# A minibinder against TsaE, one swap at a time

The surface this binder covers on TsaE, a tRNA threonylcarbamoyladenosine biosynthesis protein from Mycoplasmatota, consists mostly of loops, with some helix and strand. It mixes aromatic and aliphatic side chains with polar and charged ones. The binder is a helical protein of 94 residues that lays its third helix across this surface.

Target sequence: MQKEIKCNTIQELQEWVNNNFDLFNQKKIILLDGDLGAGKTTLVQLIGKKLGIKQKITSPSFSYMKTYDGLVHIDLYNYKGDLEEFEDYFEDNIVCIEWSNLKEINYANCIKIQASLLDNDFHHFEIKEII

Starting binder: SEEARERYAEEVEAFVEKLREDPRELRRQIREVAEAAGGDEEVFLIVYNLMDIKESRELFDDEELEEILIEMYEMAEERGLEEELAERMRELLR

This is the structural model for those sequences.
């Protein structure tokens, strides 16, 4: 397991995803925090690529959730409802939740990842918690 | 849709061109628009999605990026946000 990476290429980030994929698949729920442009959705896209998803994976922001075969992608930014409304979709899927810090989330098994944009166009991804 | 593609082609093509030519400047401009919005949720959603598309540029070719932007306009139309999106796009492309 590689708990963090600083990278500026998609290939580096894909390798980091590949190296941690067994953990992601074990825990299923991935909580993604980070500011605008930090790379959260890019990380989800690469998880989807590892899962073999052929569809374009894009932010669900206007619709709050998008589902794919093996992946649920949630964005809580302007979501006013309860996260429980989406939980029927979680079974058998990796669930990536962007802007997870905006809701109180108490899942018994999840991973928290912080994404940050650094100077010089490098991005930092760090597994902050494994529950 | 074909209608949305025709309606928004100029802005969409210009955004993809700018994204390829100077992604760092585009990032700066998107963040400037977000800061000027002062917490306006609709503006932030628009700029967040545009930033997302920009950050994904290496995963998609130009035609794919254009289709993603057209889909964004279609979603905006469903929500009554297409004029706000167009205004933000014009700001970013000036």
């Amino acid at each position: 397991m590689q708990k963090e990476i600083k990278c500026n290429t998609i290939q580096e980030l894909q390798e980091w995803v590949n190296n941690n994929f067994d953990l992601f698949n074990q825990k299923k729920i991935i909580l993604l925090d980070g500011d605008l442009g930090a790379g959260k959705t890019t990380l989800v896209q690469l998880i989807g690529k590892k899962l073999g998803i052929k569809q374009k994976i894009t932010s669900p922001s206007f619709s709050y959730m998008k589902t794919y075969d093996g992946l649920v992608h949630i964005d809580l930014y302007n979501y006013k409802g309860d996260l429980e409304e989406f939980e029927d979709y979680f079974e058998d899927n990796i669930v990536c939740i962007e802007w997870s810090n905006l809701k109180e989330i108490n899942y018994a098994n999840c991973i928290k990842i912080q994404a940050s944009l650094l100077d010089n166009d490098f991005h930092h991804f760090e597994i902050k918690e494994i529950i | 849709s074909e209608e949305a593609r025709e309606r928004y082609a100029e802005e969409v093509e210009a955004f993809v061109e700018k994204l390829r030519e100077d992604p760092r400047e585009l990032r700066r401009q998107i963040r400037e628009v977000a800061e000027a919005a002062g917490g306006d949720e609709e503006v932030f959603l628009i700029v967040y999605n545009l930033m997302d598309i920009k950050e994904s540029r290496e995963l998609f070719d130009d035609e794919e990026l254009e289709e993603i932007l057209i889909e964004m306009y279609e979603m905006a139309e469903e929500r009554g946000l297409e004029e706000e999106l167009a205004e933000r796009m014009r700001e970013l492309l000036r």

All structures and binding effects here are computed, not measured, and may be mistaken. Each round makes one swap in the reference, meaning the best design so far, which at first is the starting binder.

1. The binder's Leu59, in helix 3, rests against the target's Ile10 and Gln45. What does Leu59His do? Computed binding goes down, and the swap is dropped. Histidine gains a hydrogen bond to target Gln45 but loses Ile10, which suggests that the nonpolar contact is worth more than the new bond.

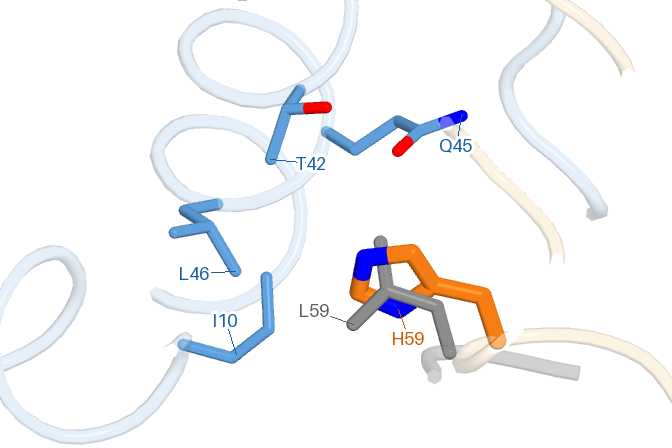
Leu59His beside target Ile10 and Gln45, with the old side chain gray, the new one orange and target residues blue. The close-ups each come from a single predicted structure, whose polar contacts are dashed; the discussion ignores those that don't recur across predictions.

2. Phe60, in a binder loop, lies against the target's Lys56. Would Phe60Asp, offering that lysine an opposite charge, help? The variant is predicted to bind far worse and is discarded. It has no reliable placement on the target, so its contacts are unknown. The ring may have provided a broad surface for the lysine's carbon chain that aspartate cannot supply.

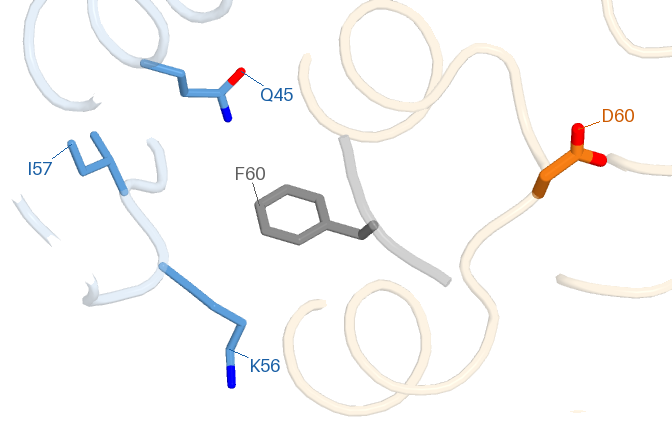
Phe60Asp, laid onto the reference's pose, near target Gln45, Lys56 and Ile57.

3. Ser56, in binder helix 3, hydrogen-bonds to the target's Gln45. How does Ser56Glu fare? It is expected to hurt greatly, so serine stays. The modelled complex is too uncertain to interpret, but a long, charged side chain may not fit where a small hydroxyl did.

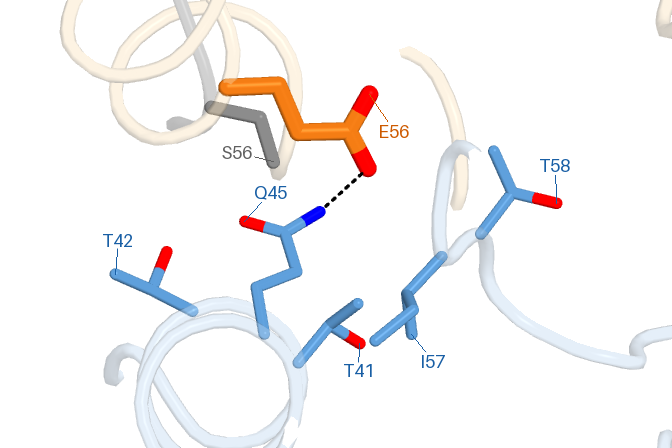
Ser56Glu with target Thr41, Thr42 and Gln45.

4. Tyr48, also in binder helix 3, touches the target's Leu36, Asp75 and Trp99 and hydrogen-bonds to its Asp75 and Glu98. What happens when Tyr48Phe removes the hydroxyl? The result is a far poorer predicted binder, and it is set aside. No dependable pose emerges. A plausible inference is that this partly polar site needs a hydrogen-bonding partner.

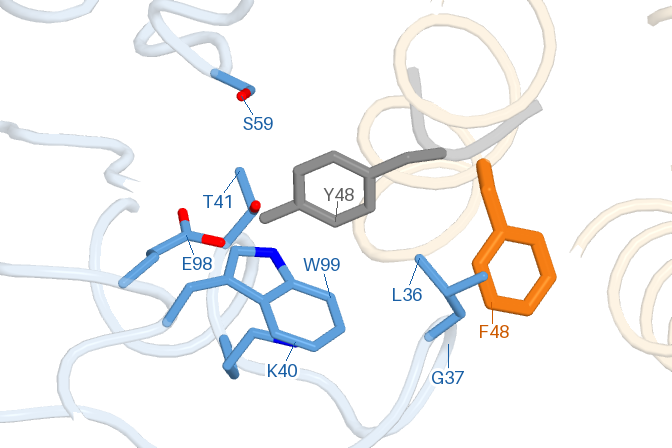
Tyr48Phe among target Leu36, Glu98 and Trp99.

5. Back at the binder's Leu59, which meets target Ile10 and Gln45, what comes of Leu59Met? Computed binding is about the same, and the reference keeps leucine. Methionine holds both contacts and reaches target Leu46, while binder Arg31 loses its packing against target Leu36. Together with the histidine result, this suggests that a nonpolar side chain reaching Ile10 is what counts.

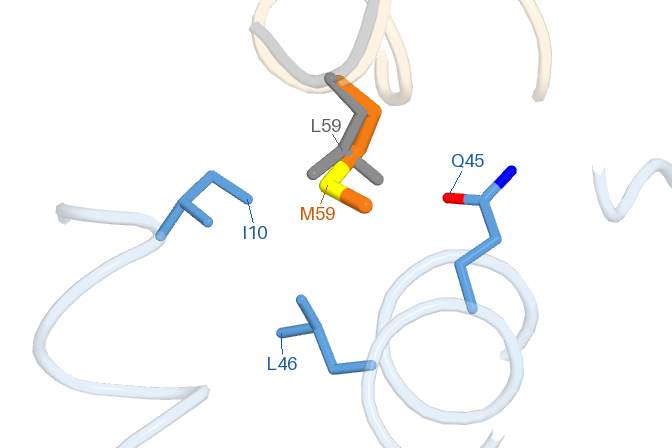
Leu59Met with target Ile10, Gln45 and Leu46.

6. Glu58, in binder helix 3, also leans on the target's Ile10. Does an aromatic ring, through Glu58Tyr, suit that neighbor? Computed binding falls sharply, and glutamate is retained. The variant cannot be placed with confidence, so contacts offer no explanation. The ring may simply be too bulky here.

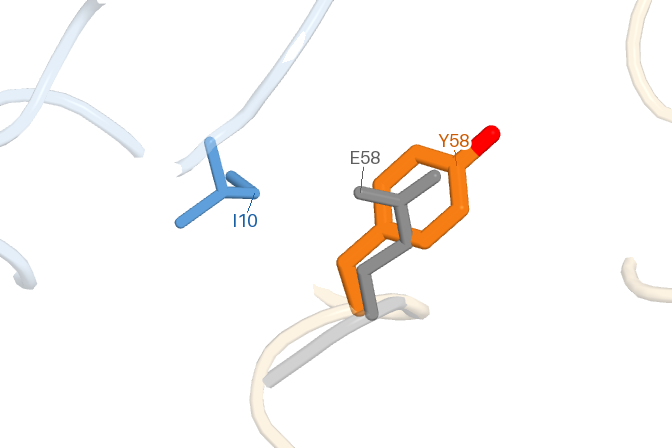
Glu58Tyr next to target Ile10.

7. Arg79, in binder helix 4, touches the target's Phe62 and hydrogen-bonds to its backbone. What is the effect of Arg79Pro? The design is predicted to bind far worse and is not kept. Its position on the target is uncertain. Proline lacks the backbone NH that a helix uses for hydrogen bonding, so it probably disturbs the binder's own structure.

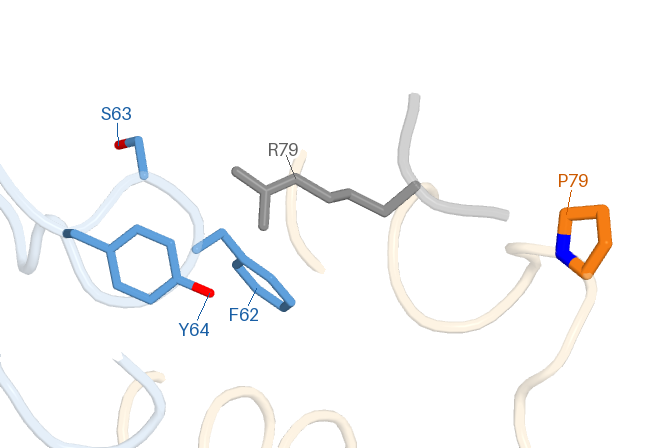
Arg79Pro, laid onto the reference's pose, near target Phe62, Ser63 and Tyr64.

8. The binder's Tyr48 sits against target Leu36, Asp75 and Trp99, bonding to Asp75 and Glu98. What if Tyr48Asp puts a short acid there? Computed binding rises greatly, and this design becomes the reference. Aspartate keeps the Leu36 contact and hydrogen-bonds to Trp99, although it lies near the like charge of Asp75. Given the phenylalanine result, hydrogen bonding seems to matter more than the ring, but the contacts do not explain so large a gain.

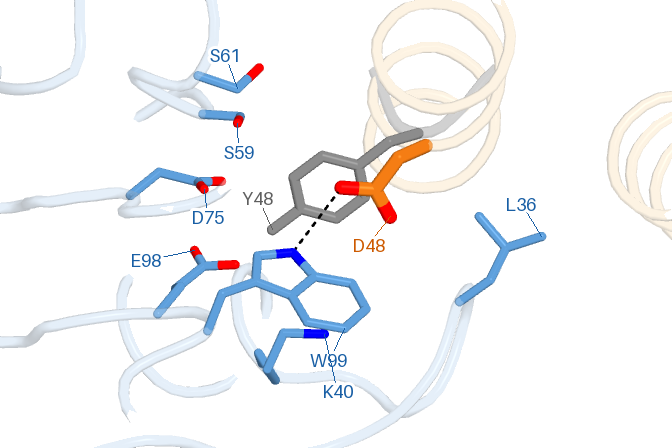
Tyr48Asp among target Leu36, Asp75, Glu98 and Trp99.

9. In this reference, Asn49 of binder helix 3 hydrogen-bonds to the target's Ser61 and touches its Phe62. Does Asn49His change anything? Predicted binding holds about level, and asparagine stays. Histidine rests against Ser61 without the bond or the Phe62 contact, and binder Leu45 loses touch with Ser61. That particular hydrogen bond appears dispensable.

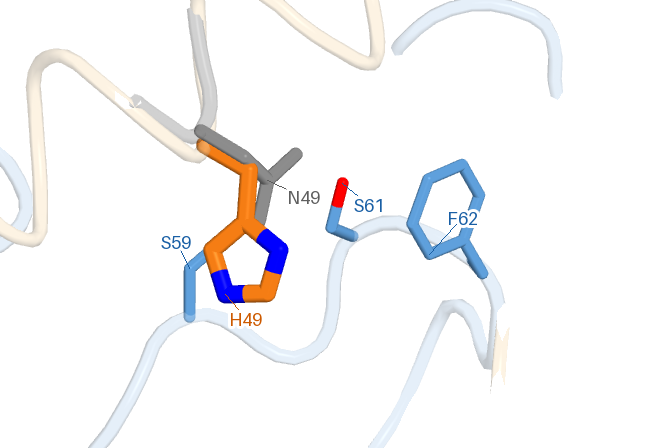
Asn49His with target Ser59, Ser61 and Phe62.

10. Asp52, in binder helix 3, touches and hydrogen-bonds to the target's Thr41, but sits near its negatively charged Glu98. How does removing the side chain with Asp52Gly turn out? It gives a poorer predicted binder, which is dropped. Glycine only grazes Thr41, while binder Asn49 shifts its packing from target Phe62 to Ser61 and binder Ile46 meets Phe62. The lost bond and glycine's flexibility probably outweigh any relief from repulsion.

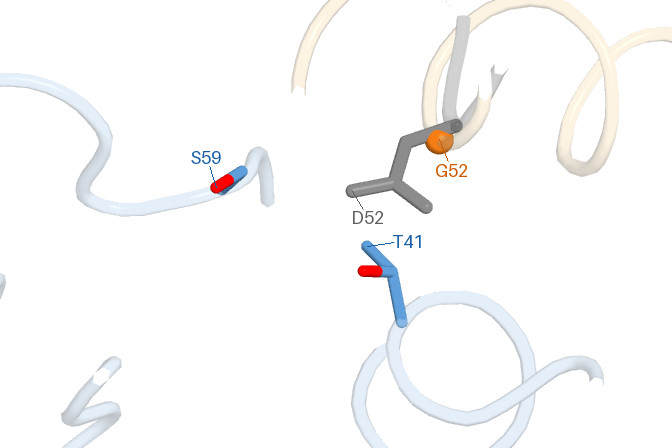
Asp52Gly beside target Thr41 and Ser59.

11. The binder's loop residue Phe60 still lies along target Lys56. Can Phe60Ile, which keeps the position nonpolar, do the same job? The swap is expected to hurt badly and is rejected. No trustworthy pose is available. Since both an acid and a branched hydrocarbon fare poorly, the ring's size or flat shape is likely important.

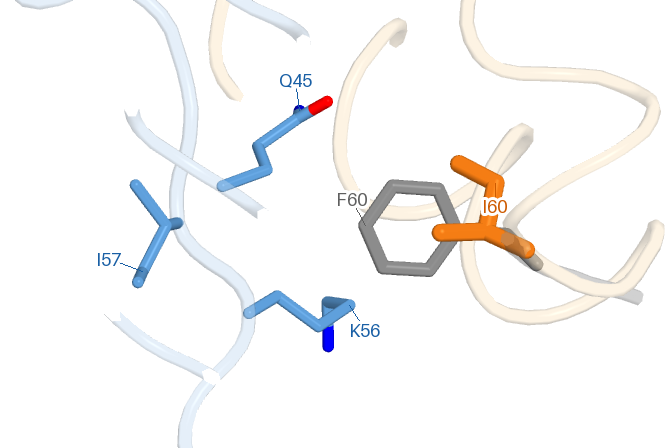
Phe60Ile, laid onto the reference's pose, near target Gln45, Lys56 and Ile57.

12. The binder's Arg79 contacts target Phe62 and bonds to its backbone. What follows from Arg79Ile? Computed binding hardly moves, so the reference stands. Isoleucine touches Phe62 without the bond, and binder Asn49 trades its Phe62 contact for a hydrogen bond to target Ser59. This supports the idea that proline's problem lay in the helix backbone.

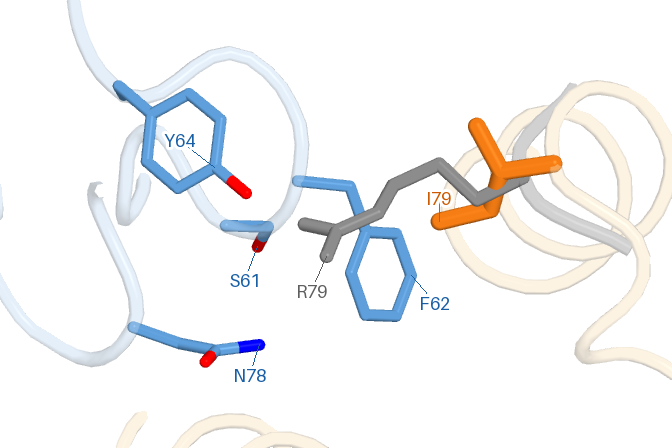
Arg79Ile with target Ser61, Phe62 and Tyr64.

13. Leu45, in binder helix 3, nestles against the target's Ser61 and Phe62. What does the more polar Leu45Gln bring? It is predicted to bind better and becomes the reference. Glutamine touches target Phe62 and Tyr77 and hydrogen-bonds to target Asn78 and the Ser61 backbone. Nearby, binder Asn49 gains a bond to target Ser59 and packing against Ser61, and binder Ile46 meets Phe62 as binder Asn49 and Met75 leave it. Glutamine probably suits these loops because its carbon chain can lie against rings while its amide reaches polar groups.

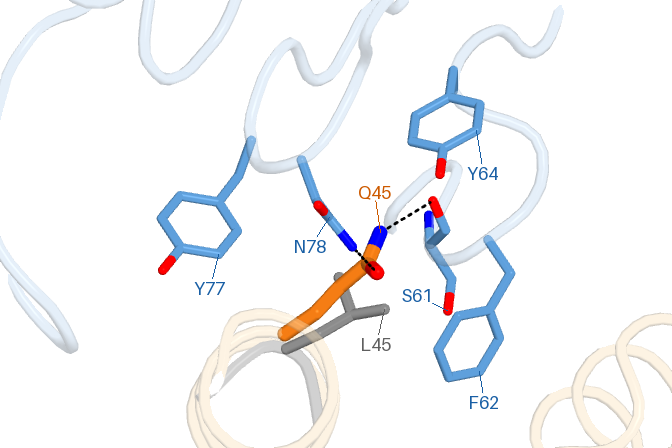
Leu45Gln among target Ser61, Phe62, Tyr77 and Asn78.

14. Glu41, in binder helix 3, touches the target's Asn78 and forms a salt bridge with its Lys80. Does neutralizing it with Glu41Gln matter? The swap is expected to make little difference and is not adopted. Glutamine loses the Asn78 contact but hydrogen-bonds to Lys80, which may be enough to replace the charge pair.

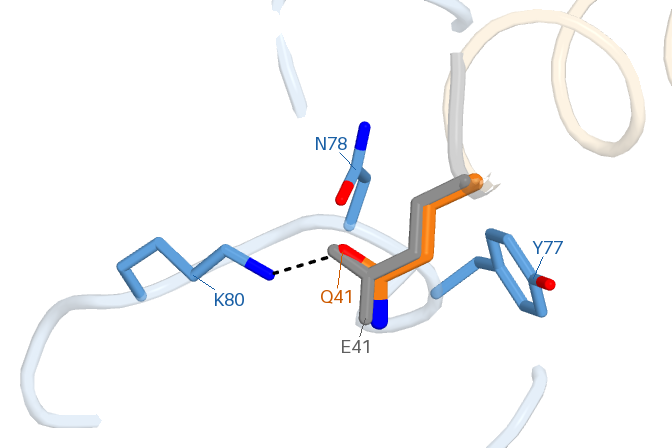
Glu41Gln with target Tyr77, Asn78 and Lys80.

15. Arg31, in binder helix 2, now only brushes the target's Leu36 and Leu117. What happens when Arg31Ala trims it? Computed binding drops steeply, so arginine stays. Alanine makes no lasting contact. Elsewhere, the binder's Gln45, Ile46 and Asp48 lose their packing against target Tyr77, Phe62 and Trp99 respectively, while binder Glu55 meets target Gly37. Arginine's own light contacts do not explain the drop, but these distant changes suggest that it helps seat the whole binder.

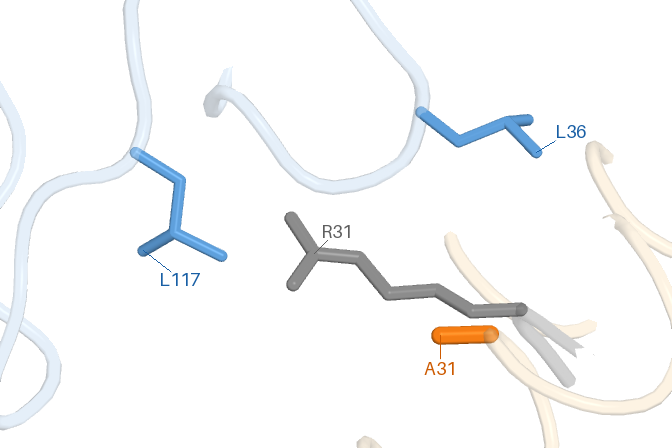
Arg31Ala near target Leu36 and Leu117.

16. Arg24, also in binder helix 2, lies against the target's Asp121 in a salt bridge. How does the charge reversal Arg24Glu play out? The variant is predicted to bind about as well, and the reference is unchanged. Glutamate sits near the like charge of Asp121, binder Gln45 loses its bond to the target's Ser61 backbone, and binder Leu59 loses target Ile10. These losses do not explain the level outcome, though an exposed salt bridge often contributes little.

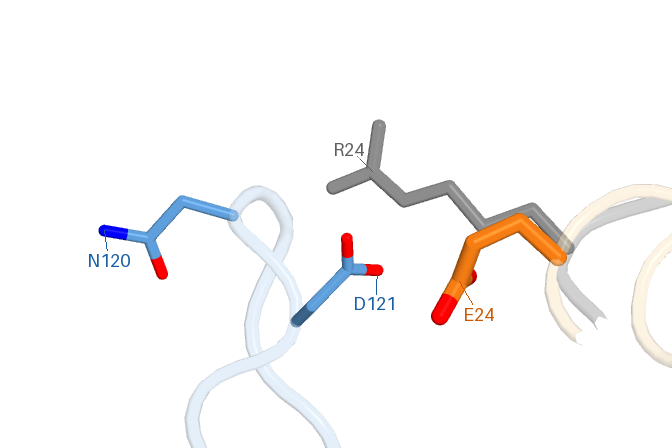
Arg24Glu beside target Asn120 and Asp121.

17. The binder's Arg79 now meets target Phe62 only through a hydrogen bond to its backbone. What does Arg79Gln do? Computed binding is about unchanged, and arginine remains. Glutamine rests on Phe62 without the bond, while binder Met72 loses Phe62 and binder Ser56 loses its bond to target Gln45. As with isoleucine, the arginine's bond seems optional.

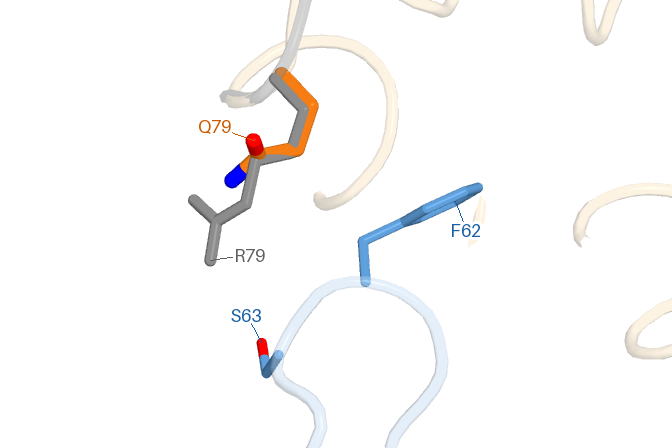
Arg79Gln with target Phe62 and Ser63.

The best design overall carries Tyr48Asp and Leu45Gln. It is a far better predicted binder than the start, and its interface is modelled with confidence.

Final binder: SEEARERYAEEVEAFVEKLREDPRELRRQIREVAEAAGGDEEVFQIVDNLMDIKESRELFDDEELEEILIEMYEMAEERGLEEELAERMRELLR

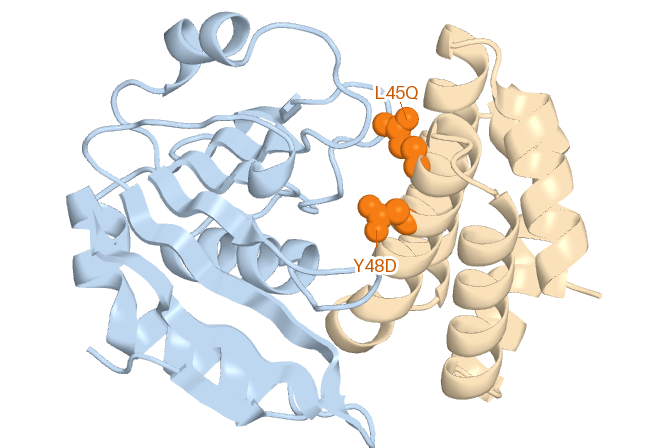
The final complex, with the target pale blue, the binder pale orange and the side chains from Leu45Gln and Tyr48Asp as orange spheres.

The predictions favor a binder whose helix 3 brings hydrogen-bonding groups to the middle of the site. That means glutamine at 45 for target Ser61 and Asn78, aspartate at 48 for target Trp99, aspartate at 52 for target Thr41, and a small serine at 56 for target Gln45. Around these, they favor leucine or methionine at binder position 59 for target Ile10, phenylalanine at 60 for target Lys56, and keeping the binder's Glu58 and Arg31. Binder Phe44 and Met51 also cover target Leu36, though no swap tests them.

Binder positions 24, 41, 49 and 79 look more tolerant, so a modelled salt bridge or hydrogen bond need not be essential. The predictions argue against proline at 79, glycine at 52, alanine at 31, phenylalanine at 48, glutamate at 56, tyrosine at 58, histidine at 59 and loss of the ring at 60.